Mutating a minibinder against ribosomal protein uL13

The target is uL13, a protein of the large subunit of the bacterial ribosome.

Target sequence: MKTPILKEDDVERAWKLVDASGKTVGRLATKVAFWLAGKHKPAYSPHQDWGDYVVIINAEKARFTGKKADQKTYFTHSGYPGGQRIYTYKEMMQKRPADVVKHAIEGMIKHKSALGRRIAKKLFIYTGPDHPHGAQKPESVEL

Starting binder, 73 residues: GIREEIVEELKEIAKDGNEVLRELAEILIELVKYGFDRDSVEFAFKFNLMENDGYDYISPETIERIKRLIRRL

Predicted starting complex, target first:
């Protein structure tokens, strides 16, 4: 009997809800990357998108731990042709906390490849407790 | 296999380590166990080392030991 070949469009995908409150950005990003890549699934293939959808709320309440966040350099990477902009992580967490969380996750899923870009499209990050994905009934998960 | 060896060495590095080193090692162990590639594990290492002021708590020798382990992936 031949093993059936599943297409990415036929993959059953869960919707996961993650509350970023009180979580360090690095730990949060590690687990979210795991779910987005689909590595938790037995049928996982490195050439296919087996990942789940992940909705992150309260991104502004994620912790950037360590006492030197006002000294640490954050480079803006997305859309950065020909130069980088430099901020502190403290500044970025105050101004665009969802971007900090996104940056950490995308670094772990290699979002610049075609596969990684498809995986990254299943990530949704929000400040505050609300999100627009209620119809999908995302299931709350613990880190 | 190589991944199991790397996981066991990360556990040994963390065994008597401070909280910062133990948390870092736990993150790397998960990623290695889950089959993330070298570039992803290296990114996670650098990000978490930076986030937690790791250079203040983890000796340069230990940091280099972890880098060598990641390069074996």
């Amino acid at each position: 009997m031949k093993t059936p070949i599943l297409k990415e469009d036929d993959v059953e995908r869960a919707w996961k809800l993650v509350d970023a409150s009180g979580k360090t950005v690095g730990r949060l990003a590690t687990k979210v990357a795991f779910w987005l890549a689909g590595k938790h699934k037995p049928a996982y293939s490195p050439h296919q998108d087996w990942g789940d959808y992940v909705v992150i709320i309260n991104a502004e309440k994620a912790r950037f731990t360590g006492k030197k966040a006002d000294q640490k350099t954050y480079f803006t990477h997305s859309g950065y042709p020909g130069g980088q902009r430099i901020y502190t992580y403290k500044e970025m967490m105050q101004k665009r906390p969802a971007d900090v969380v996104k940056h950490a996750i995308e670094g772990m899923i290699k979002h610049k490849s075609a596969l990684g870009r498809r995986i990254a499209k299943k990530l949704f990050i929000y400040t505050g407790p609300d999100h627009p994905h209620g119809a999908q009934k995302p299931e709350s998960v613990e880190l | 296999g190589i991944r199991e060896e790397i996981v066991e060495e990360l556990k040994e590095i963390a065994k008597d380590g401070n909280e910062v080193l133990r948390e870092l090692a736990e993150i790397l162990i998960e990623l290695v166990k889950y089959g993330f590639d070298r570039d992803s594990v290296e990114f996670a290492f650098k990000f978490n080392l930076m986030e937690n002021d790791g250079y203040d708590y983890i000796s340069p020798e230990t940091i280099e030991r972890i880098k060598r382990l990641i390069r074996r992936l």

The site combines a largely nonpolar patch (target V25, F64, Y89, A104, M108) with a positively charged border (target R27, K31, K39, K68, K72, K110). The binder meets it with its second and third helices and the adjoining loops. Every structure and binding outcome here comes from prediction, and none from measurement. Each step mutates the current lead, initially the starting binder, and is compared with it.

Step 1 is F47E, in the third helix, where the phenylalanine rests against target V25, G26, F64, Y89 and A104. Predicted affinity holds about level, and the mutation is not kept. E47 gives up that packing and hydrogen bonds to target H103, while binder L31 reaches target M108. The new contacts may offset the lost ring.

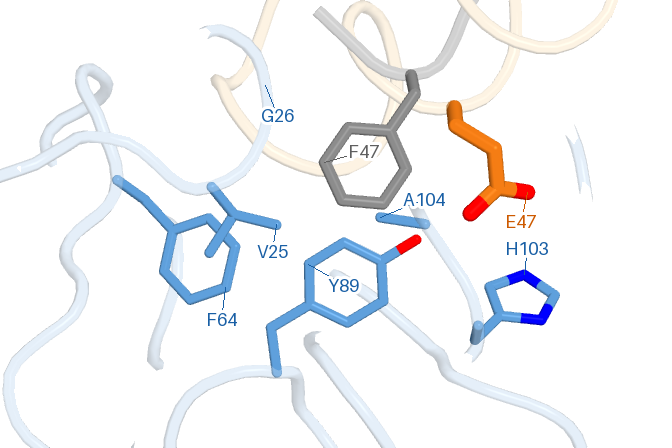
F47E beside target V25, F64, Y89 and H103, with the old side chain gray, the new one orange and target residues blue. Dashes in these pictures mark polar contacts in a single prediction; the text goes by what most predictions agree on, which may be fewer bonds.

Step 2 makes M50W. This third-helix methionine lies against target F64, K72 and Y89, and its backbone hydrogen bonds to K72. Predicted affinity falls. W50 touches target F75 instead, and binder F47 loses target F64. The rigid indole probably cannot fit where the flexible methionine did.

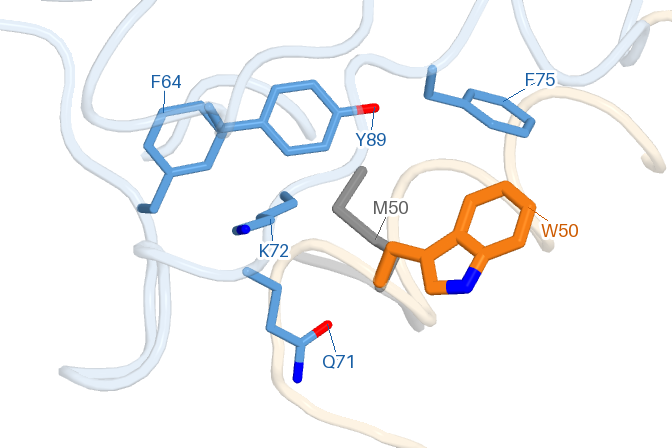
M50W with target F64, K72, F75 and Y89.

Step 3 combines L31Y, Y34I, E51A and D56E. In the second helix, L31 touches target T30 and Y34 touches target F34. In the third, E51 contacts target V25 and F64 and hydrogen bonds to the backbone of V25 and G26, while loop residue D56 pairs with target K68. The result is a fall in predicted affinity. Y31 adds target M108, I34 adds target K39, and E56 keeps the salt bridge. A51 touches target F64 and Y89 but cannot make the glutamate's hydrogen bonds, a possible cost that cannot be separated from the other mutations.

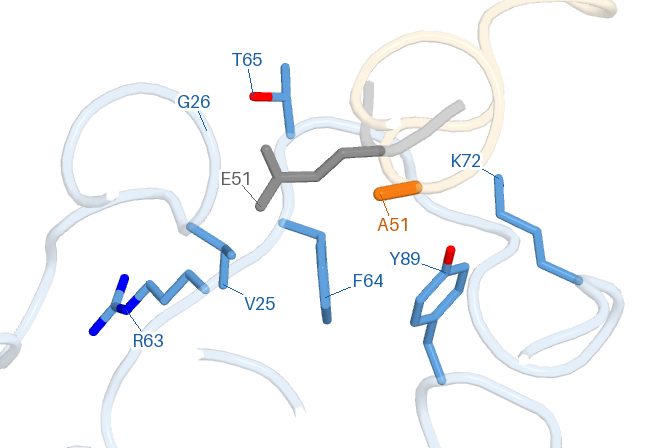
E51A with target V25, G26, F64 and Y89.

Step 4 tries S40M, early in the third helix. The serine sits against target M108 and hydrogen bonds to its backbone. Predicted affinity falls, and the current lead stays. M40 spreads over target M108, I109 and K110, but the hydrogen bond is gone and binder D37 no longer packs against K110. A small polar group seems to suit this spot better than added bulk.

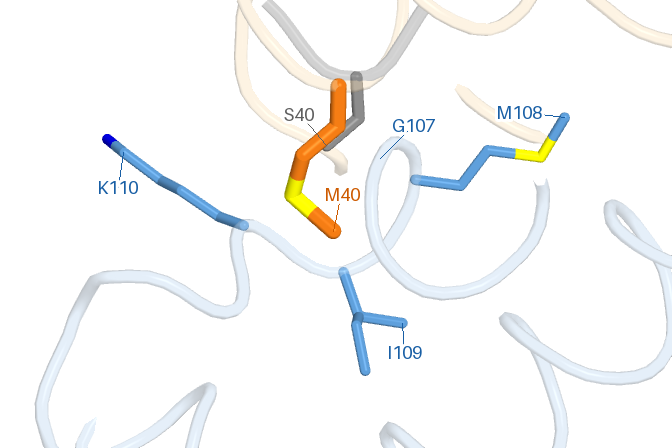
S40M with target G107, M108, I109 and K110.

Step 5 is D37Q, at a loop aspartate that forms a salt bridge with target K110. Predicted affinity scarcely moves, and the mutation is left behind. Q37 only grazes the lysine, and binder D39 loses its bridge to it too. These pairs may be worth little, as is common for salt bridges exposed to water.

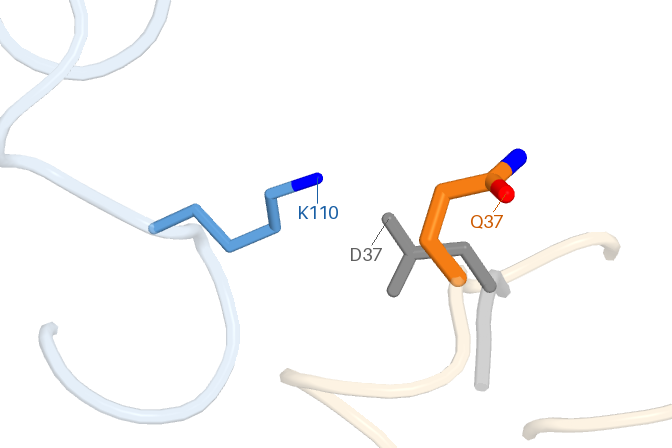
D37Q with target K110.

Step 6 brings E26R, I27A, Y34R and N52L together. Binder E26 pairs with target R27, I27 lies against target R27 and T30, Y34 meets target F34, and N52 hydrogen bonds to target T65. Predicted affinity falls sharply. The binder has no reliable placement, so new contacts cannot be read. Arginines facing a positive border could be repelled, but lost packing or the lost hydrogen bond could also be responsible.

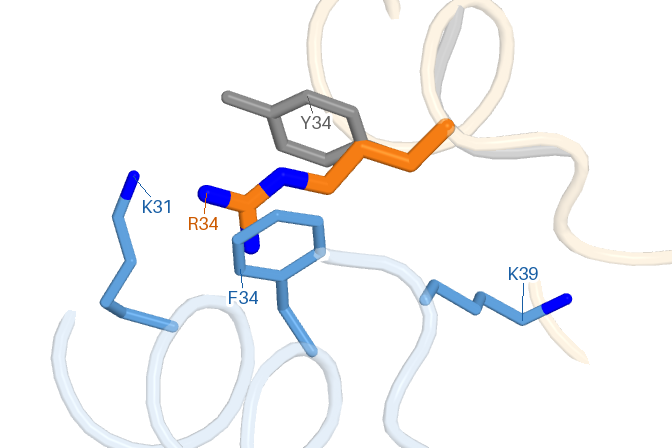
Y34R laid onto the earlier design's pose, with target K31, F34 and K39.

Step 7 combines F43W, F47E, E51R and D53A. In the third helix, F43 covers target H103, A104, G107 and M108, F47 fills the patch around target V25 and F64, and E51 bonds to the backbone of target V25 and G26. Loop residue D53 touches target G66 and K68, bonds to the backbone of K67 and pairs with K72. Predicted affinity rises sharply, and this design becomes the current lead.

The binder shifts on the target. W43 keeps the same partners, E47 hydrogen bonds to target Y89 and H103, R51 lies along target V25 and Y89, and A53 touches target K72. Binder E23, though unchanged, now hydrogen bonds to target T24 and T65. Since F47E alone made little difference, the gain plausibly involves its companions and the new seating, but no one mutation can be credited.

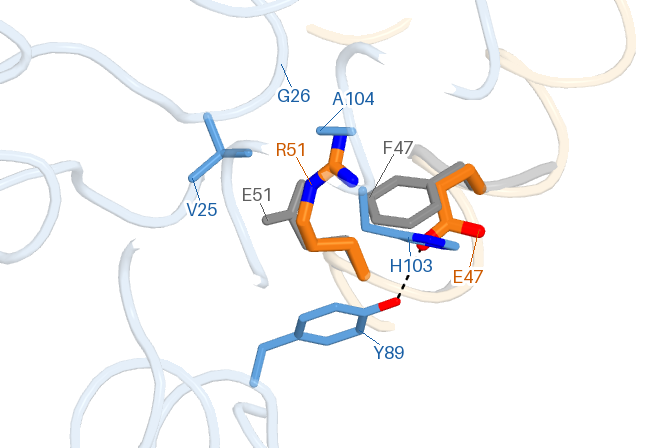
E51R and F47E with target V25, G26, Y89, H103 and A104, the old binder laid onto the new pose.

Step 8 makes G35L in the loop after the second helix, where the glycine backbone hydrogen bonds to target K39. There is a large fall in predicted affinity, and the complex has no dependable arrangement. Glycine can adopt backbone angles that are unfavorable for leucine, and this turn may need them.

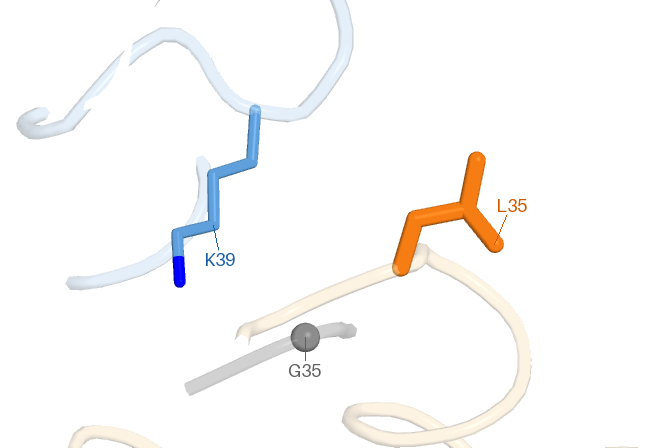
G35L with target K39.

Step 9 is W43F, restoring the original residue where tryptophan covers target H103, A104, G107 and M108. Predicted affinity rises, and the mutation joins the current lead. F43 touches the same residues, while binder D39 regains its bridge to target K110 and binder Y57 reaches target G66. The smaller ring may let the helix settle more closely. This also suggests that step 7 improved despite its tryptophan.

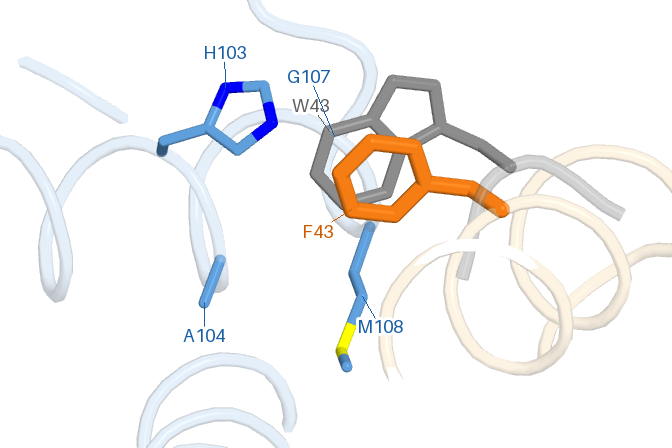
W43F with target H103, A104, G107 and M108.

Step 10 applies E23D, Y34F, F36Y and E47A. Second-helix E23 hydrogen bonds to target T24 and T65 and touches R27. Y34 bonds to target K31 and K39 and rests on F34, loop residue F36 meets target A33, F34 and K39, and E47 bonds to target Y89 and H103. Predicted affinity falls steeply.

The binder moves again. The shorter D23 keeps its bond to target T24 but not to T65, binder F34 merely brushes target K31, Y36 trades target A33 for H40, and A47 touches target M108 with no hydrogen bonds. Losing polar anchors across the interface is a likely cause, though their shares are unknown.

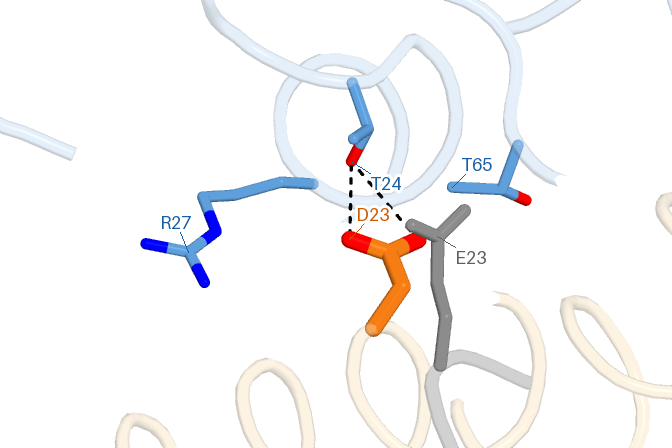
E23D with target T24, R27 and T65.

Step 11 groups V7I, I27D, R51Q and K67F. Binder V7 and K67, in the first and fourth helices, make no lasting target contact. I27 sits against target G26 and R27, and R51 against target V25, F64 and Y89. Predicted affinity falls a long way, with no trustworthy binding position. Burying a charge in place of I27 could be costly, but effects on the binder's own fold cannot be excluded.

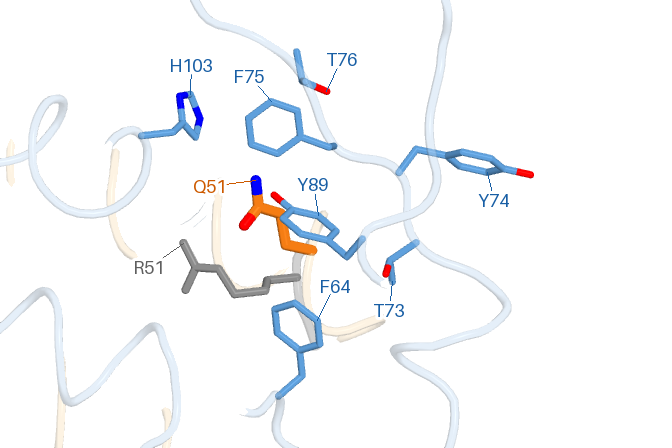
R51Q laid onto the earlier design's pose, with target F64, Y74, Y89 and H103.

Step 12 makes G1D, L21A, E30L and R51Q. Binder G1 and L21 have no persistent target contact, E30 skims target T30, and R51 lies on target V25, F64 and Y89. Predicted affinity is essentially unchanged, so the current lead stands. D1 and A21 still lack steady contacts, L30 settles against target T30, and Q51 keeps the arginine's partners. Position 51 seems to contribute through packing more than charge, and R51Q alone is unlikely to explain step 11.

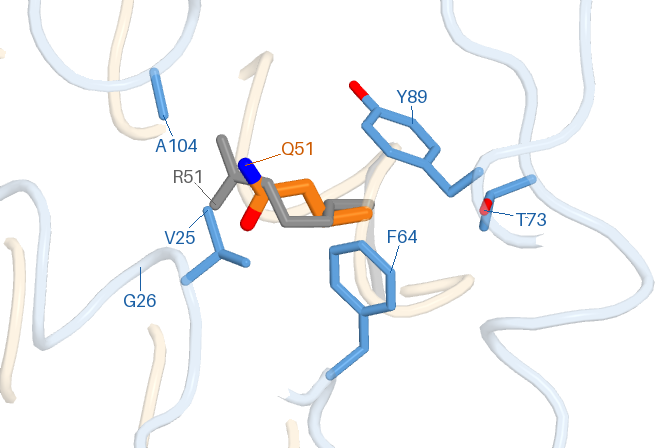
R51Q with target V25, F64 and Y89.

Step 13 tries F43Y, adding a hydroxyl to the ring that covers target H103, A104, G107 and M108. Predicted affinity falls heavily, and no convincing complex emerges. The larger tryptophan was accommodated here, so size alone is a poor explanation. The hydroxyl may point into a tight spot with no hydrogen bonding partner.

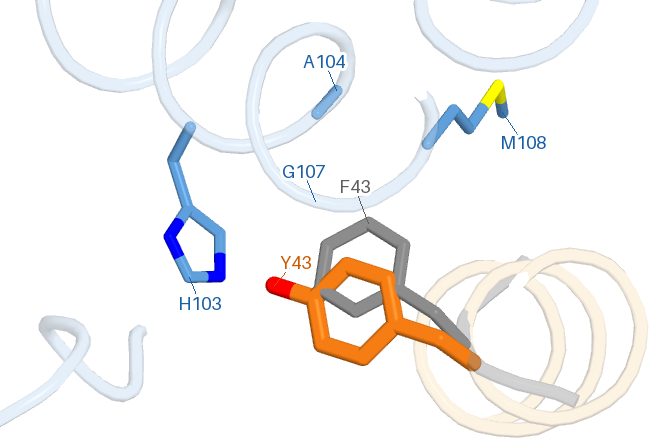
F43Y laid onto the earlier design's pose, with target H103, A104, G107 and M108.

Step 14 is E23R, at the glutamate that bonds to target T24 and T65 and lies against R27. The fall in predicted affinity is large, and the binder's position becomes uncertain. Arginine cannot accept hydrogen bonds as the carboxylate does, and it would bring positive charge near target R27. Either effect could undo this anchor.

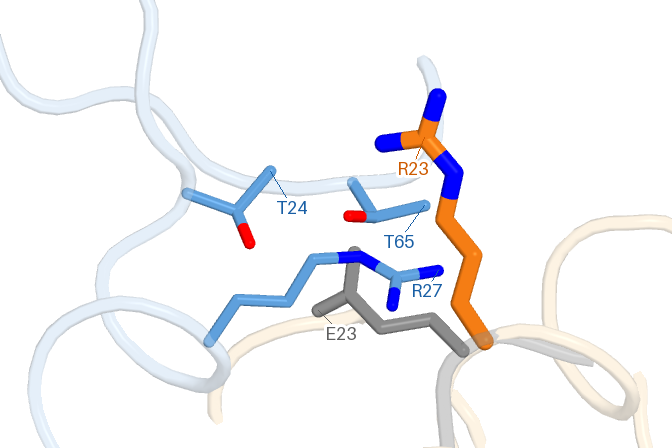
E23R laid onto the earlier design's pose, with target T24, R27 and T65.

Step 15 combines L28M, D39E, R51Q and A53G. Binder L28 has no stable target contact, D39 pairs with target K110, R51 rests on target V25, F64 and Y89, and A53 touches target K68. Predicted affinity stays about the same, and nothing is carried forward. M28 remains off the interface, E39 touches K110 without a salt bridge, Q51 keeps its partners, and G53 hardly reaches K68. As in step 5, the pairing with target K110 looks dispensable.

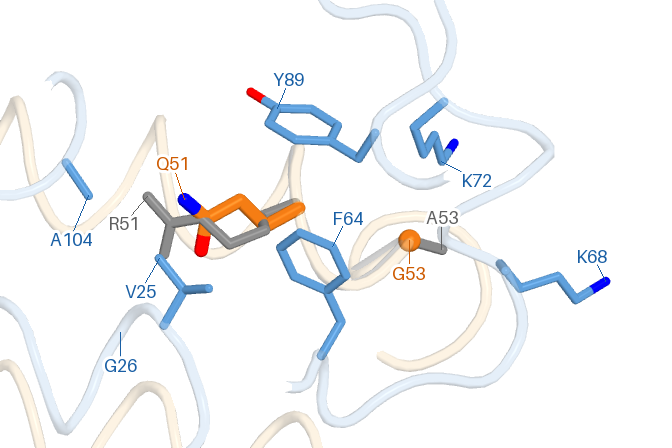
R51Q and A53G with target V25, F64, K68, K72 and Y89.

Step 16 makes E30L, M50I, R51Q and A53G. Binder E30 lightly contacts target T30, M50 now rests on target Y74, R51 lies on target V25, F64 and Y89, and A53 meets target K68. Predicted affinity again holds steady, and the current lead is retained. L30 packs against target T30, I50 moves to target T73 and Y89, Q51 keeps the same neighbors, and G53 grazes T73. These positions seem to tolerate modest changes, although gains and losses could be cancelling.

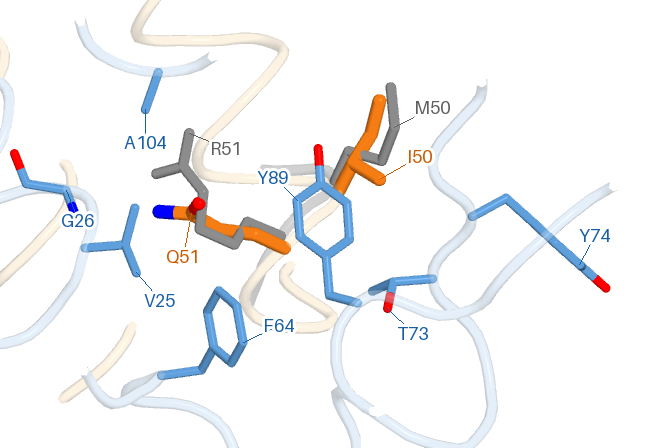
R51Q and M50I with target V25, F64, T73, Y74 and Y89.

The best design overall is the one from step 9. It differs from the start by F47E, E51R and D53A, and its predicted affinity is far higher, with a confidently modelled interface.

Final binder: GIREEIVEELKEIAKDGNEVLRELAEILIELVKYGFDRDSVEFAFKENLMRNAGYDYISPETIERIKRLIRRL

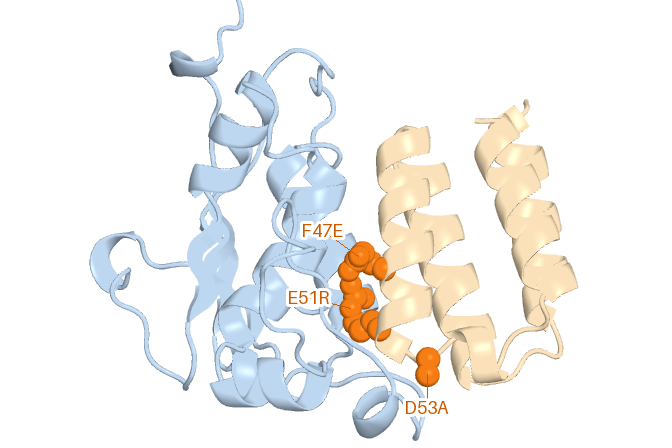
The final complex, with the target pale blue, the binder pale orange and the side chains that differ from the start as orange spheres.

For this target, the predictions favor a nonpolar ring held between polar anchors. Binder position 43 prefers phenylalanine over target H103, A104, G107 and M108, with tryptophan less suitable and tyrosine much less so. Single mutations also support glutamate at binder 23 for target T24 and T65, glycine at 35 for the turn beside target K39, and serine at 40 for the backbone of target M108.

Evidence from grouped mutations is less certain. It favors glutamate at binder 47 facing target Y89 and H103, a long side chain such as arginine or glutamine at 51 across target V25, F64 and Y89, and a small residue at 53. It also supports keeping binder I27, Y34 and F36 along the stretch from target G26 to K39. The salt bridges to target K110 appear optional. The predictions argue against bulk at binder 35, 40 and 50, a ring hydroxyl at 43, and positive charge near target R27.